Student: What is the target, and where does the binder sit on it?

Tutor: It is a RelE/StbE family mRNA interferase toxin from a type II toxin-antitoxin system of Methanomicrobiales. The site is mostly helical, lies toward the N-terminus, and mixes charged and hydrophobic side chains. All the structures and effects we discuss are computed predictions, judged at the interface, rather than measurements.

Student: The target sequence is: MTKIEIKRDVERYLEKNLSIAEDIIDKIKKCLGEYLFVNINSCNKHELKGNCKGFWRLHVPHDHVVIYVIEGAEPNRYAAVLKIMTEKKYHNWLKSC

The starting binder, a nanobody numbered sequentially along its chain, is: QVQLVESGGALVQPGGSLRLSCAASGRTSSISSIRWYRQAPGKEREWVAEIDLTLGIILYEDSVKGRFTISRDDARNTVYLQMNSLKPEDTAVYYCAAGVLSRGRRTYYWGQGTQVTVSS

Predicted complex (target, then binder):
């Protein structure tokens, strides 16, 4: 499984939203750990465009989205998860890209 | 399939410390997370803290944050809860629970509990 870095703001969000945290963590492990560079149907991942190029998003359970970047150098590249938000907040946040 | 045994509960004075252990046996490789819960007399069981065993993410309930610390010993299949600066309101039976995710279903296996009493 590829390394995954989880930023403190994401951990704090999960602490405040415990009822959904495990489902979200499991999706992160699957899609950013096991399948970071492989496109599978259950992992809806995309690189963002415009001013947000370089950021990626992953849809996670409970109508949430995580924002991540790819860090490191070959052959040890990994995901650093920077933000988590509801899908509504994500679509509003996208307007600033 | 998964069995958990808590230990380390004791009577301690306010301000004291205890370390609880959650020892897992059986199909321990299937455990994805360990949670600590506590139940005080006359109250509902409450979540205290959690560790995801793959990512190392550790989450704490607000009232214990800064005082309680989760650690792990993978060789012994054991998770610890270090409890510092104990208060009378921490008095409870403490339970660990193992989360197992299989085929999209999450099942929790529970220990029997260990009594923590904080009293002068």
């Amino acid at each position: 499984m590829t390394k995954i870095e989880i930023k403190r703001d994401v951990e704090r969000y999960l602490e405040k939203n415990l009822s959904i945290a495990e489902d979200i963590i499991d999706k992160i492990k699957k899609c950013l750990g096991e399948y970071l560079f492989v496109n599978i149907n259950s992992c809806n991942k995309h690189e963002l465009k415009g001013n947000c190029k370089g950021f990626w998003r992953l849809h996670v359970p409970h109508d949430h989205v995580v924002i991540y970047v790819i860090e490191g150098a070959e052959p040890n590249r990994y995901a650093a998860v920077l933000k988590i938000m509801t899908e509504k907040k994500y679509h509003n946040w996208l307007k600033s890209c | 399939q998964v069995q958990l045994v808590e230990s380390g509960g004791a009577l301690v004075q306010p301000g004291g410390s205890l370390r609880l252990s959650c020892a897992a046996s059986g199909r321990t490789s299937s455990i994805s997370s360990i949670r600590w819960y506590r139940q005080a007399p006359g109250k509902e069981r409450e979540w205290v803290a959690e560790i995801d065993l793959t990512l190392g993410i550790i989450l704490y309930e607000d009232s214990v944050k800064g005082r309680f610390t989760i650690s792990r010993d993978d060789a012994r299949n054991t998770v610890y809860l270090q409890m510092n600066s104990l208060k009378p309101e921490d008095t409870a039976v403490y339970y660990c629970a193992a989360g197992v995710l299989s085929r999209g279903r999450r099942t929790y296996y529970w220990g029997q509990g260990t009594q923590v009493t904080v009293s002068s």

With that as the template, what does I57T in CDR2 do?

Tutor: The mutant is a far poorer predicted binder. The binder's I57 rests against target I6 and I25, and with threonine the complex cannot be modelled reliably. A smaller, polar side chain probably covers this hydrophobic patch badly.

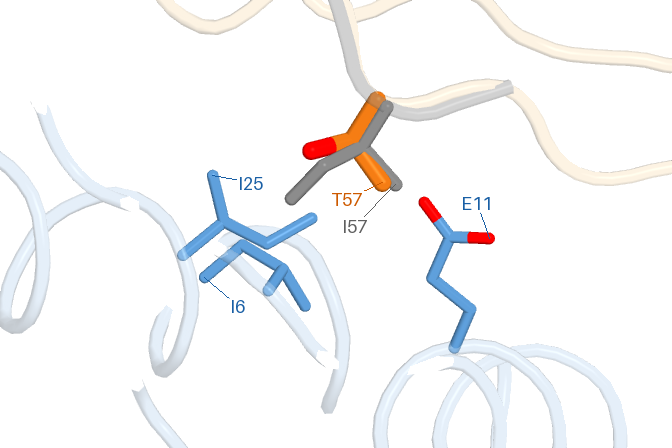
I57T laid onto the template's pose near target I6, E11 and I25, with the old side chain gray, the new one orange and target residues blue. Here and below, any dashes link polar atoms that lie close in one sampled model; some don't hold up in repeat predictions, and the text doesn't count them.

Student: What about L59I in CDR2 with L101I in CDR3?

Tutor: That pair ranks far lower. In the template, L59 lies against target L14, E15 and L18, and the binder's L101 touches target D26. The mutant has no dependable pose. Isoleucine branches closer to the backbone and may fit less well, but either substitution could be responsible.

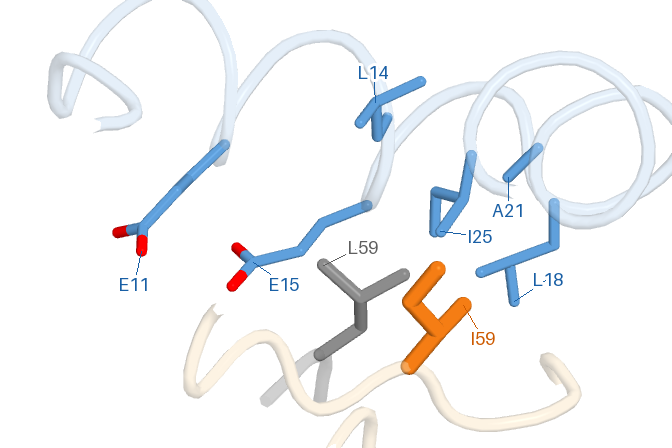
L59I beside target E11, L14, E15, L18, A21 and I25.

Student: And D52S with L53F, both in CDR2?

Tutor: They are predicted to destabilize the complex greatly. The binder's D52 forms a salt bridge with target K29, while its L53 has no consistent partner. The mutant's placement is uncertain. Losing the charge pair is a plausible cause, though the bulky phenylalanine may contribute.

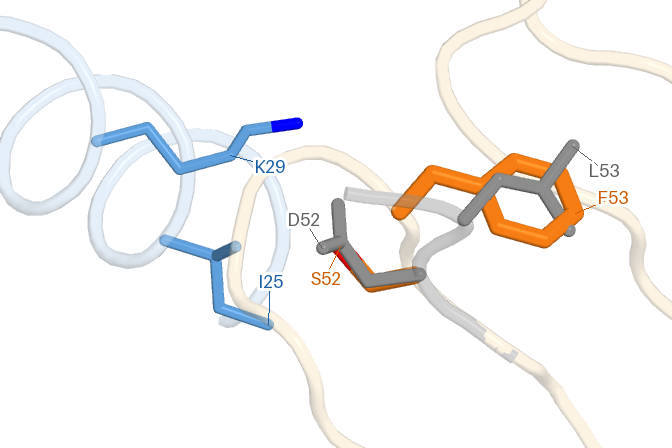
D52S and L53F laid onto the template's pose, with target I25 and K29.

Student: How does S32G in CDR1 fare?

Tutor: It ranks about the same, so the template stays. Serine and glycine alike only graze target K29. An unfavorable approach between binder K65 and target R12 disappears, without evident benefit.

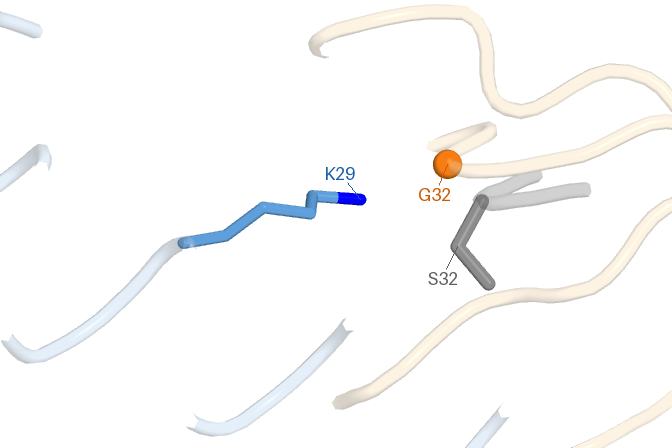
S32G near target K29.

Student: What happens with L55D in CDR2?

Tutor: It brings a large predicted loss. The binder's L55 leans on target I4 and K29, and no clear binding arrangement emerges with aspartate. Although it could in principle pair with the lysine, a carboxylate is probably costly so near hydrophobic side chains.

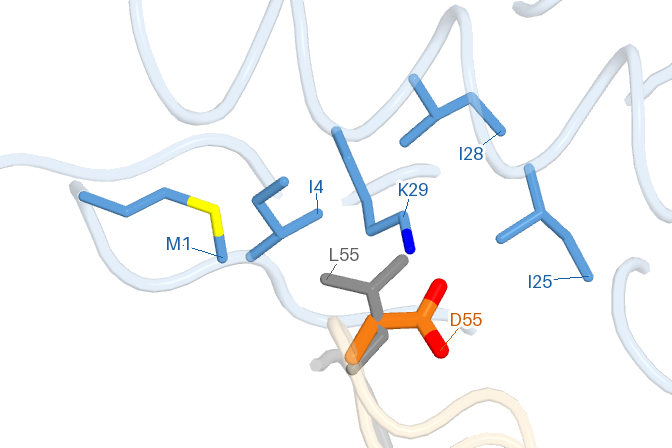
L55D on the template's pose, among target M1, I4, I25, I28 and K29.

Student: Suppose we combine R35K in CDR1 with L101K.

Tutor: This mutant is a better predicted binder and becomes the template. Its K35 keeps the salt bridge that arginine makes with target E22. Its K101 still touches target D26 and adds a salt bridge there, which leucine cannot do.

Elsewhere, binder E50 no longer sits close to the like-charged target E22, and binder L59 loses contact with target L18. Better charge matching probably explains the gain, but this comparison cannot divide the credit between the substitutions.

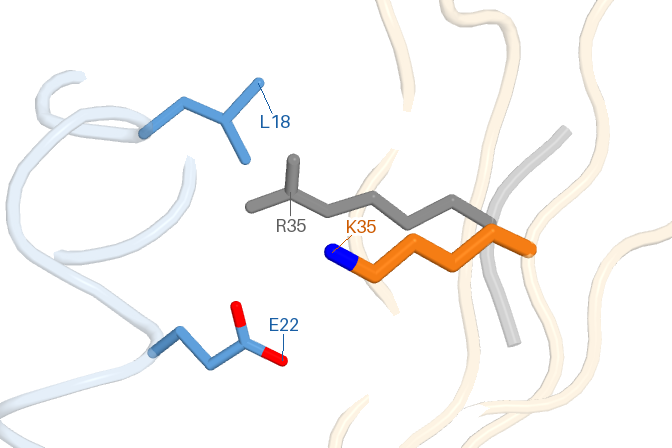
R35K with target L18 and E22.

Student: What do L55A and the CDR3 substitution G99S do on that template?

Tutor: Together they are predicted to stabilize the complex, and both carry forward. The binder's L55 reaches target I4, I6 and K29 in this template, whereas alanine keeps only K29. The binder's G99 has no regular partner, but serine donates a hydrogen bond to target E22.

Binder L59 also picks up target E11, while binder D52 comes near the like-charged target D26. The new hydrogen bond may help, and alanine may let CDR2 settle more comfortably, but the two effects are not separated here.

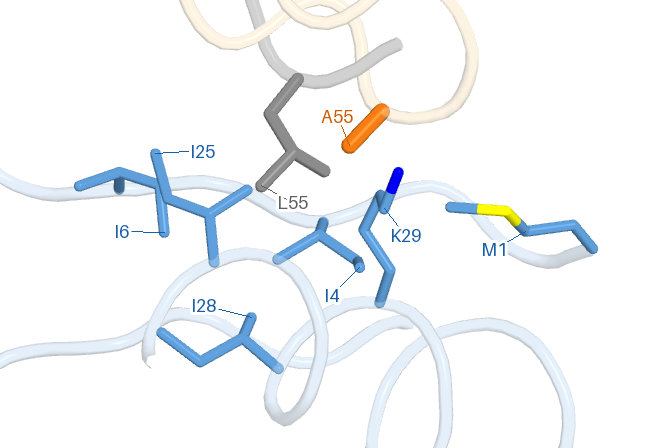
L55A among target M1, I4, I6, I25, I28 and K29.

Student: How does I57L compare?

Tutor: It ranks far below the template. Leucine retains the contacts with target I6 and I25 and adds target E11, while binder D52 loses its contact with target I25. Those changes hardly explain so large a drop. Taken with I57T, it suggests that isoleucine's particular shape matters along with its hydrophobicity.

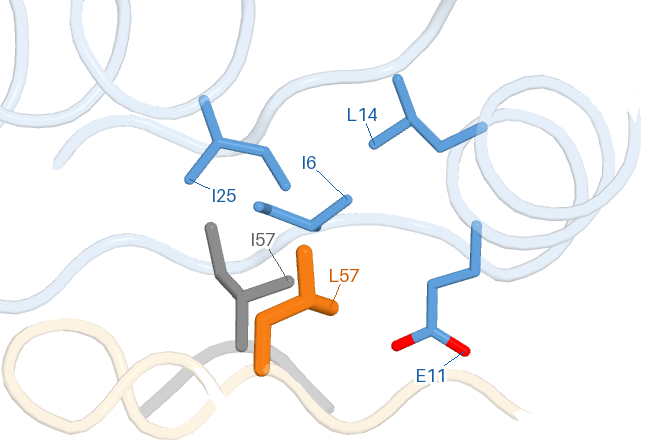
I57L beside target I6, E11, L14 and I25.

Student: What about S33Q in CDR1 together with L59F?

Tutor: The predicted loss is large. The binder's S33 hydrogen-bonds to target E22, and its L59 nestles against target E11, L14 and E15. The mutant cannot be placed with confidence. Both new side chains are larger, so either might crowd the interface.

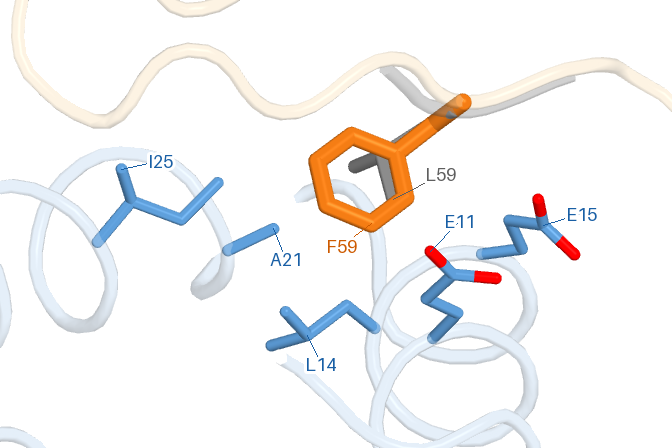
L59F on the template's pose, with target E11, L14, E15, A21 and I25.

Student: And D52N alone?

Tutor: That makes a much poorer predicted binder. The binder's D52 touches target I25 and K29 and forms a salt bridge with the latter, while asparagine keeps only I25. The pose shifts, separating binder T54 from target M1 and binder L59 from target E11.

Asparagine is nearly the same size but neutral, so the charge pair probably anchors this loop, outweighing any repulsion from target D26.

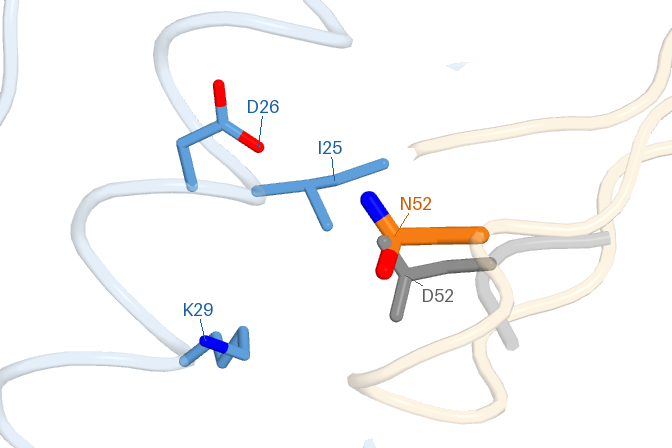
D52N with target I25, D26 and K29.

Student: What does K101I do?

Tutor: It is predicted to destabilize the complex strongly. The lysine's salt bridge to target D26 disappears, and isoleucine scarcely reaches that residue. Since this substitution comes alone, it supports the idea that positive charge at binder position 101 is valuable.

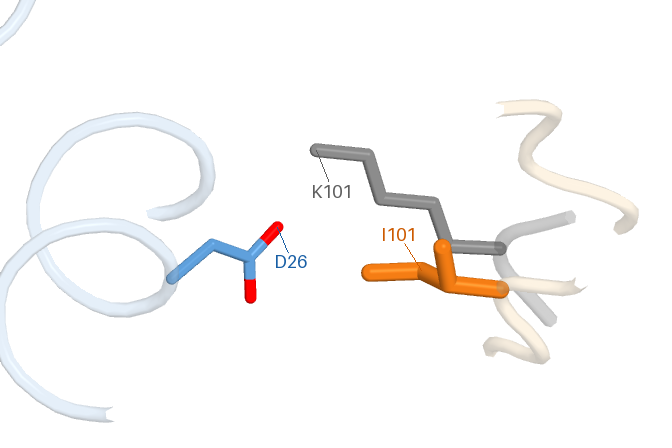
K101I next to target D26.

Student: What if K35R and A55L restore two starting residues?

Tutor: The mutant ranks much lower. Arginine still pairs with target E22, and leucine adds target I4 to the K29 contact. Binder L59 loses target E11, and binder D52 is no longer close to target D26.

The contacts offer no clear explanation. At least one of the binder's K35 and A55 seems to matter in its own right, even though the larger residues keep the same partners.

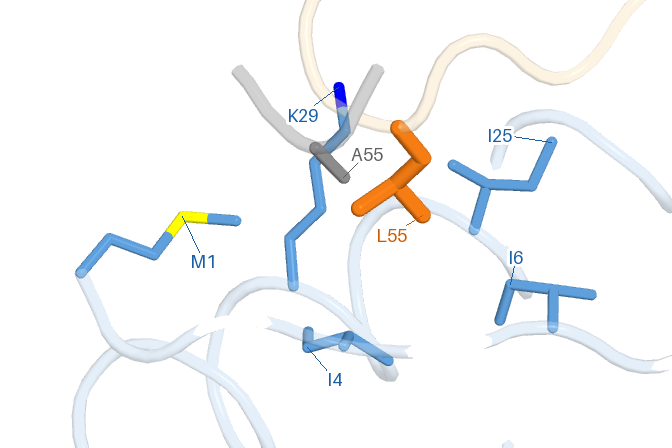
A55L among target M1, I4, I6, I25 and K29.

Student: How about D52A with L59N?

Tutor: This is a far poorer predicted binder, with no trustworthy pose. Alanine cannot make the aspartate's salt bridge to target K29, and asparagine puts a polar amide where leucine meets target E11, L14 and E15. The D52N result suggests that losing the charge could be enough, so the cost of L59N remains unknown.

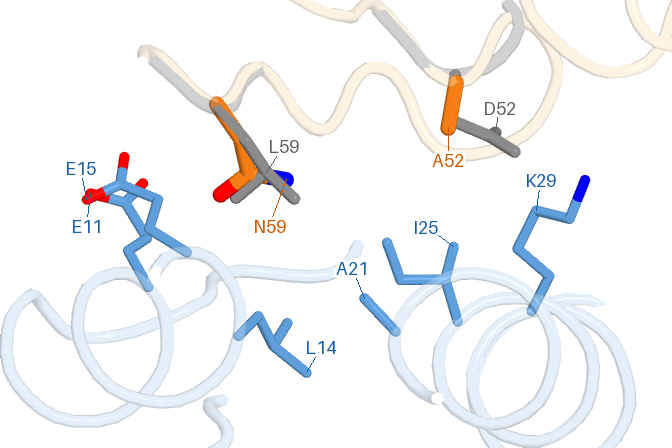
L59N and D52A on the template's pose, with target E11, L14, E15, A21, I25 and K29.

Student: And K101Y with R106Y, both in CDR3?

Tutor: They give a large predicted loss. In the template, K101 pairs with target D26, and the binder's R106 forms salt bridges with target E22, D23 and D26. The mutant's binding geometry is unresolved. Tyrosines can hydrogen-bond, but presumably cannot replace positive charges facing this acidic cluster.

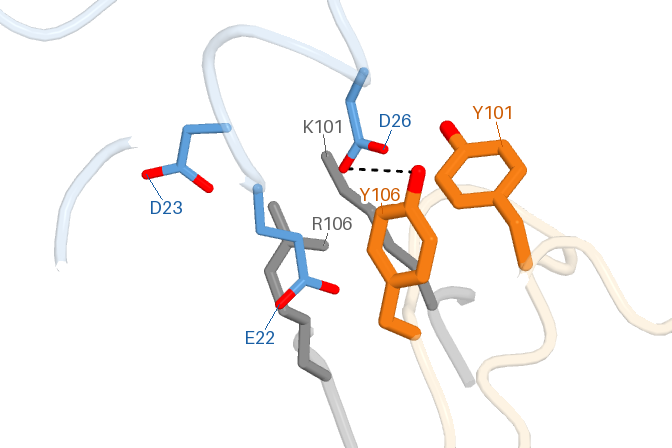
R106Y and K101Y facing target E22, D23 and D26.

Student: What does R106D do by itself?

Tutor: It ranks far lower, and no reliable complex emerges. Aspartate places a short, negative side chain where arginine engages target E22, D23 and D26, probably turning attraction into repulsion.

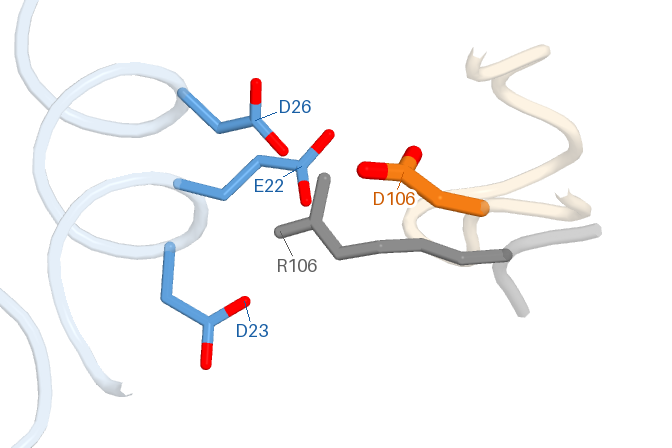
R106D on the template's pose, beside target E22, D23 and D26.

Student: What about I58K in CDR2?

Tutor: It is a predicted gain, and the mutant becomes the template. Isoleucine and lysine both only brush target E11 and E15, so direct contacts do not explain it.

Elsewhere, binder K35 now rests against target E22, binder R106 gains a hydrogen bond to that residue's backbone, and binder D52 is no longer near target D26. A subtle adjustment of the interface, or longer-range attraction to the acidic surface, may be responsible.

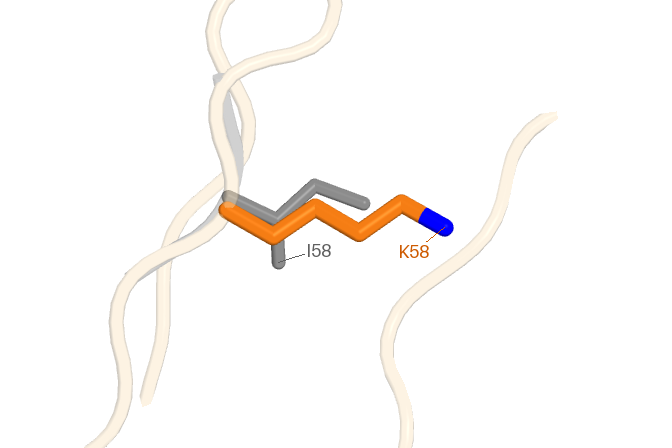
I58K, with no target residue close enough to be drawn.

Student: How does A55G with R106K fare?

Tutor: The pair is predicted to destabilize the complex severely. The binder's A55 touches target K29, and its R106 engages target E22, D23 and D26, including the E22 backbone. No convincing pose is found for the mutant.

Lysine keeps the charge but lacks arginine's broad hydrogen-bonding group, while glycine removes a methyl group and may loosen the loop. Either could account for the loss.

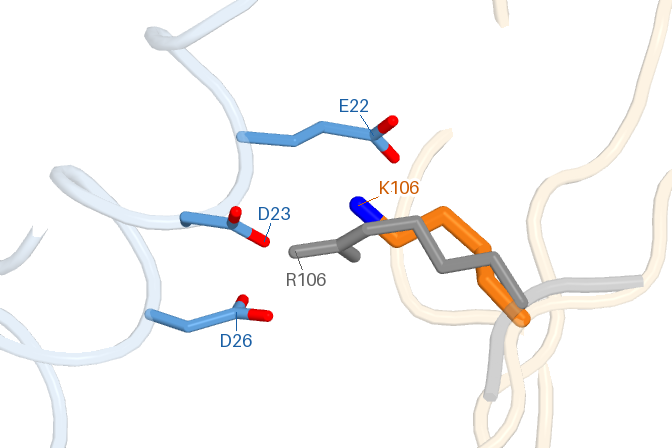
R106K on the template's pose, near target E22, D23 and D26.

Student: Which design ranks highest overall?

Tutor: The template carrying R35K, L55A, I58K, G99S and L101K. It is a far better predicted binder than the starting design, and its interface is modelled with confidence.

Its sequence is: QVQLVESGGALVQPGGSLRLSCAASGRTSSISSIKWYRQAPGKEREWVAEIDLTAGIKLYEDSVKGRFTISRDDARNTVYLQMNSLKPEDTAVYYCAASVKSRGRRTYYWGQGTQVTVSS

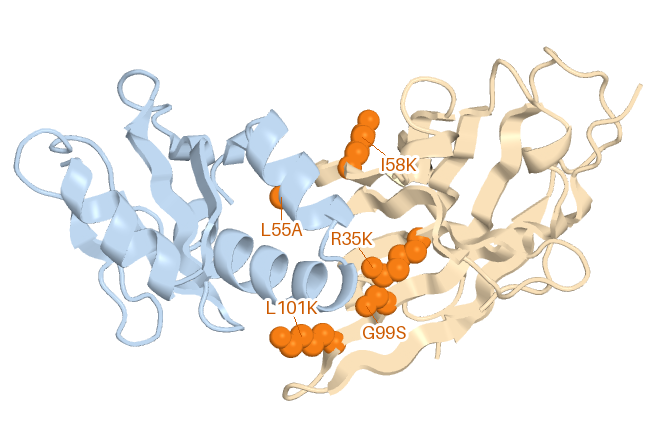
The whole final complex, with the target pale blue, the binder pale orange and side chains that differ from the start as orange spheres.

Student: So what does this target want from a binder?

Tutor: The predictions favor positive charges and hydrogen-bond donors around target E22, D23 and D26. On the binder, R106 spans that cluster, K101 pairs with target D26, and K35, S33, S99 and Y108 converge on target E22. Next to it, they favor a negative charge at binder position 52 to meet target K29.

They also favor closely fitting hydrophobic side chains: binder I57 against target I6 and I25, and probably binder L59 against target L14. Alanine at binder position 55 and lysine at 58 belong to the preferred combination, for less certain reasons. In the framework, W47 covers target L18, while K65 and the Y60 backbone engage target E15, though no mutant tests these.

The predictions argue against removing the charge at binder positions 52 or 101, putting aspartate at 55 or 106, and enlarging 33 and 59 together. Even a conservative swap, such as leucine for the binder's I57, can carry a large predicted cost.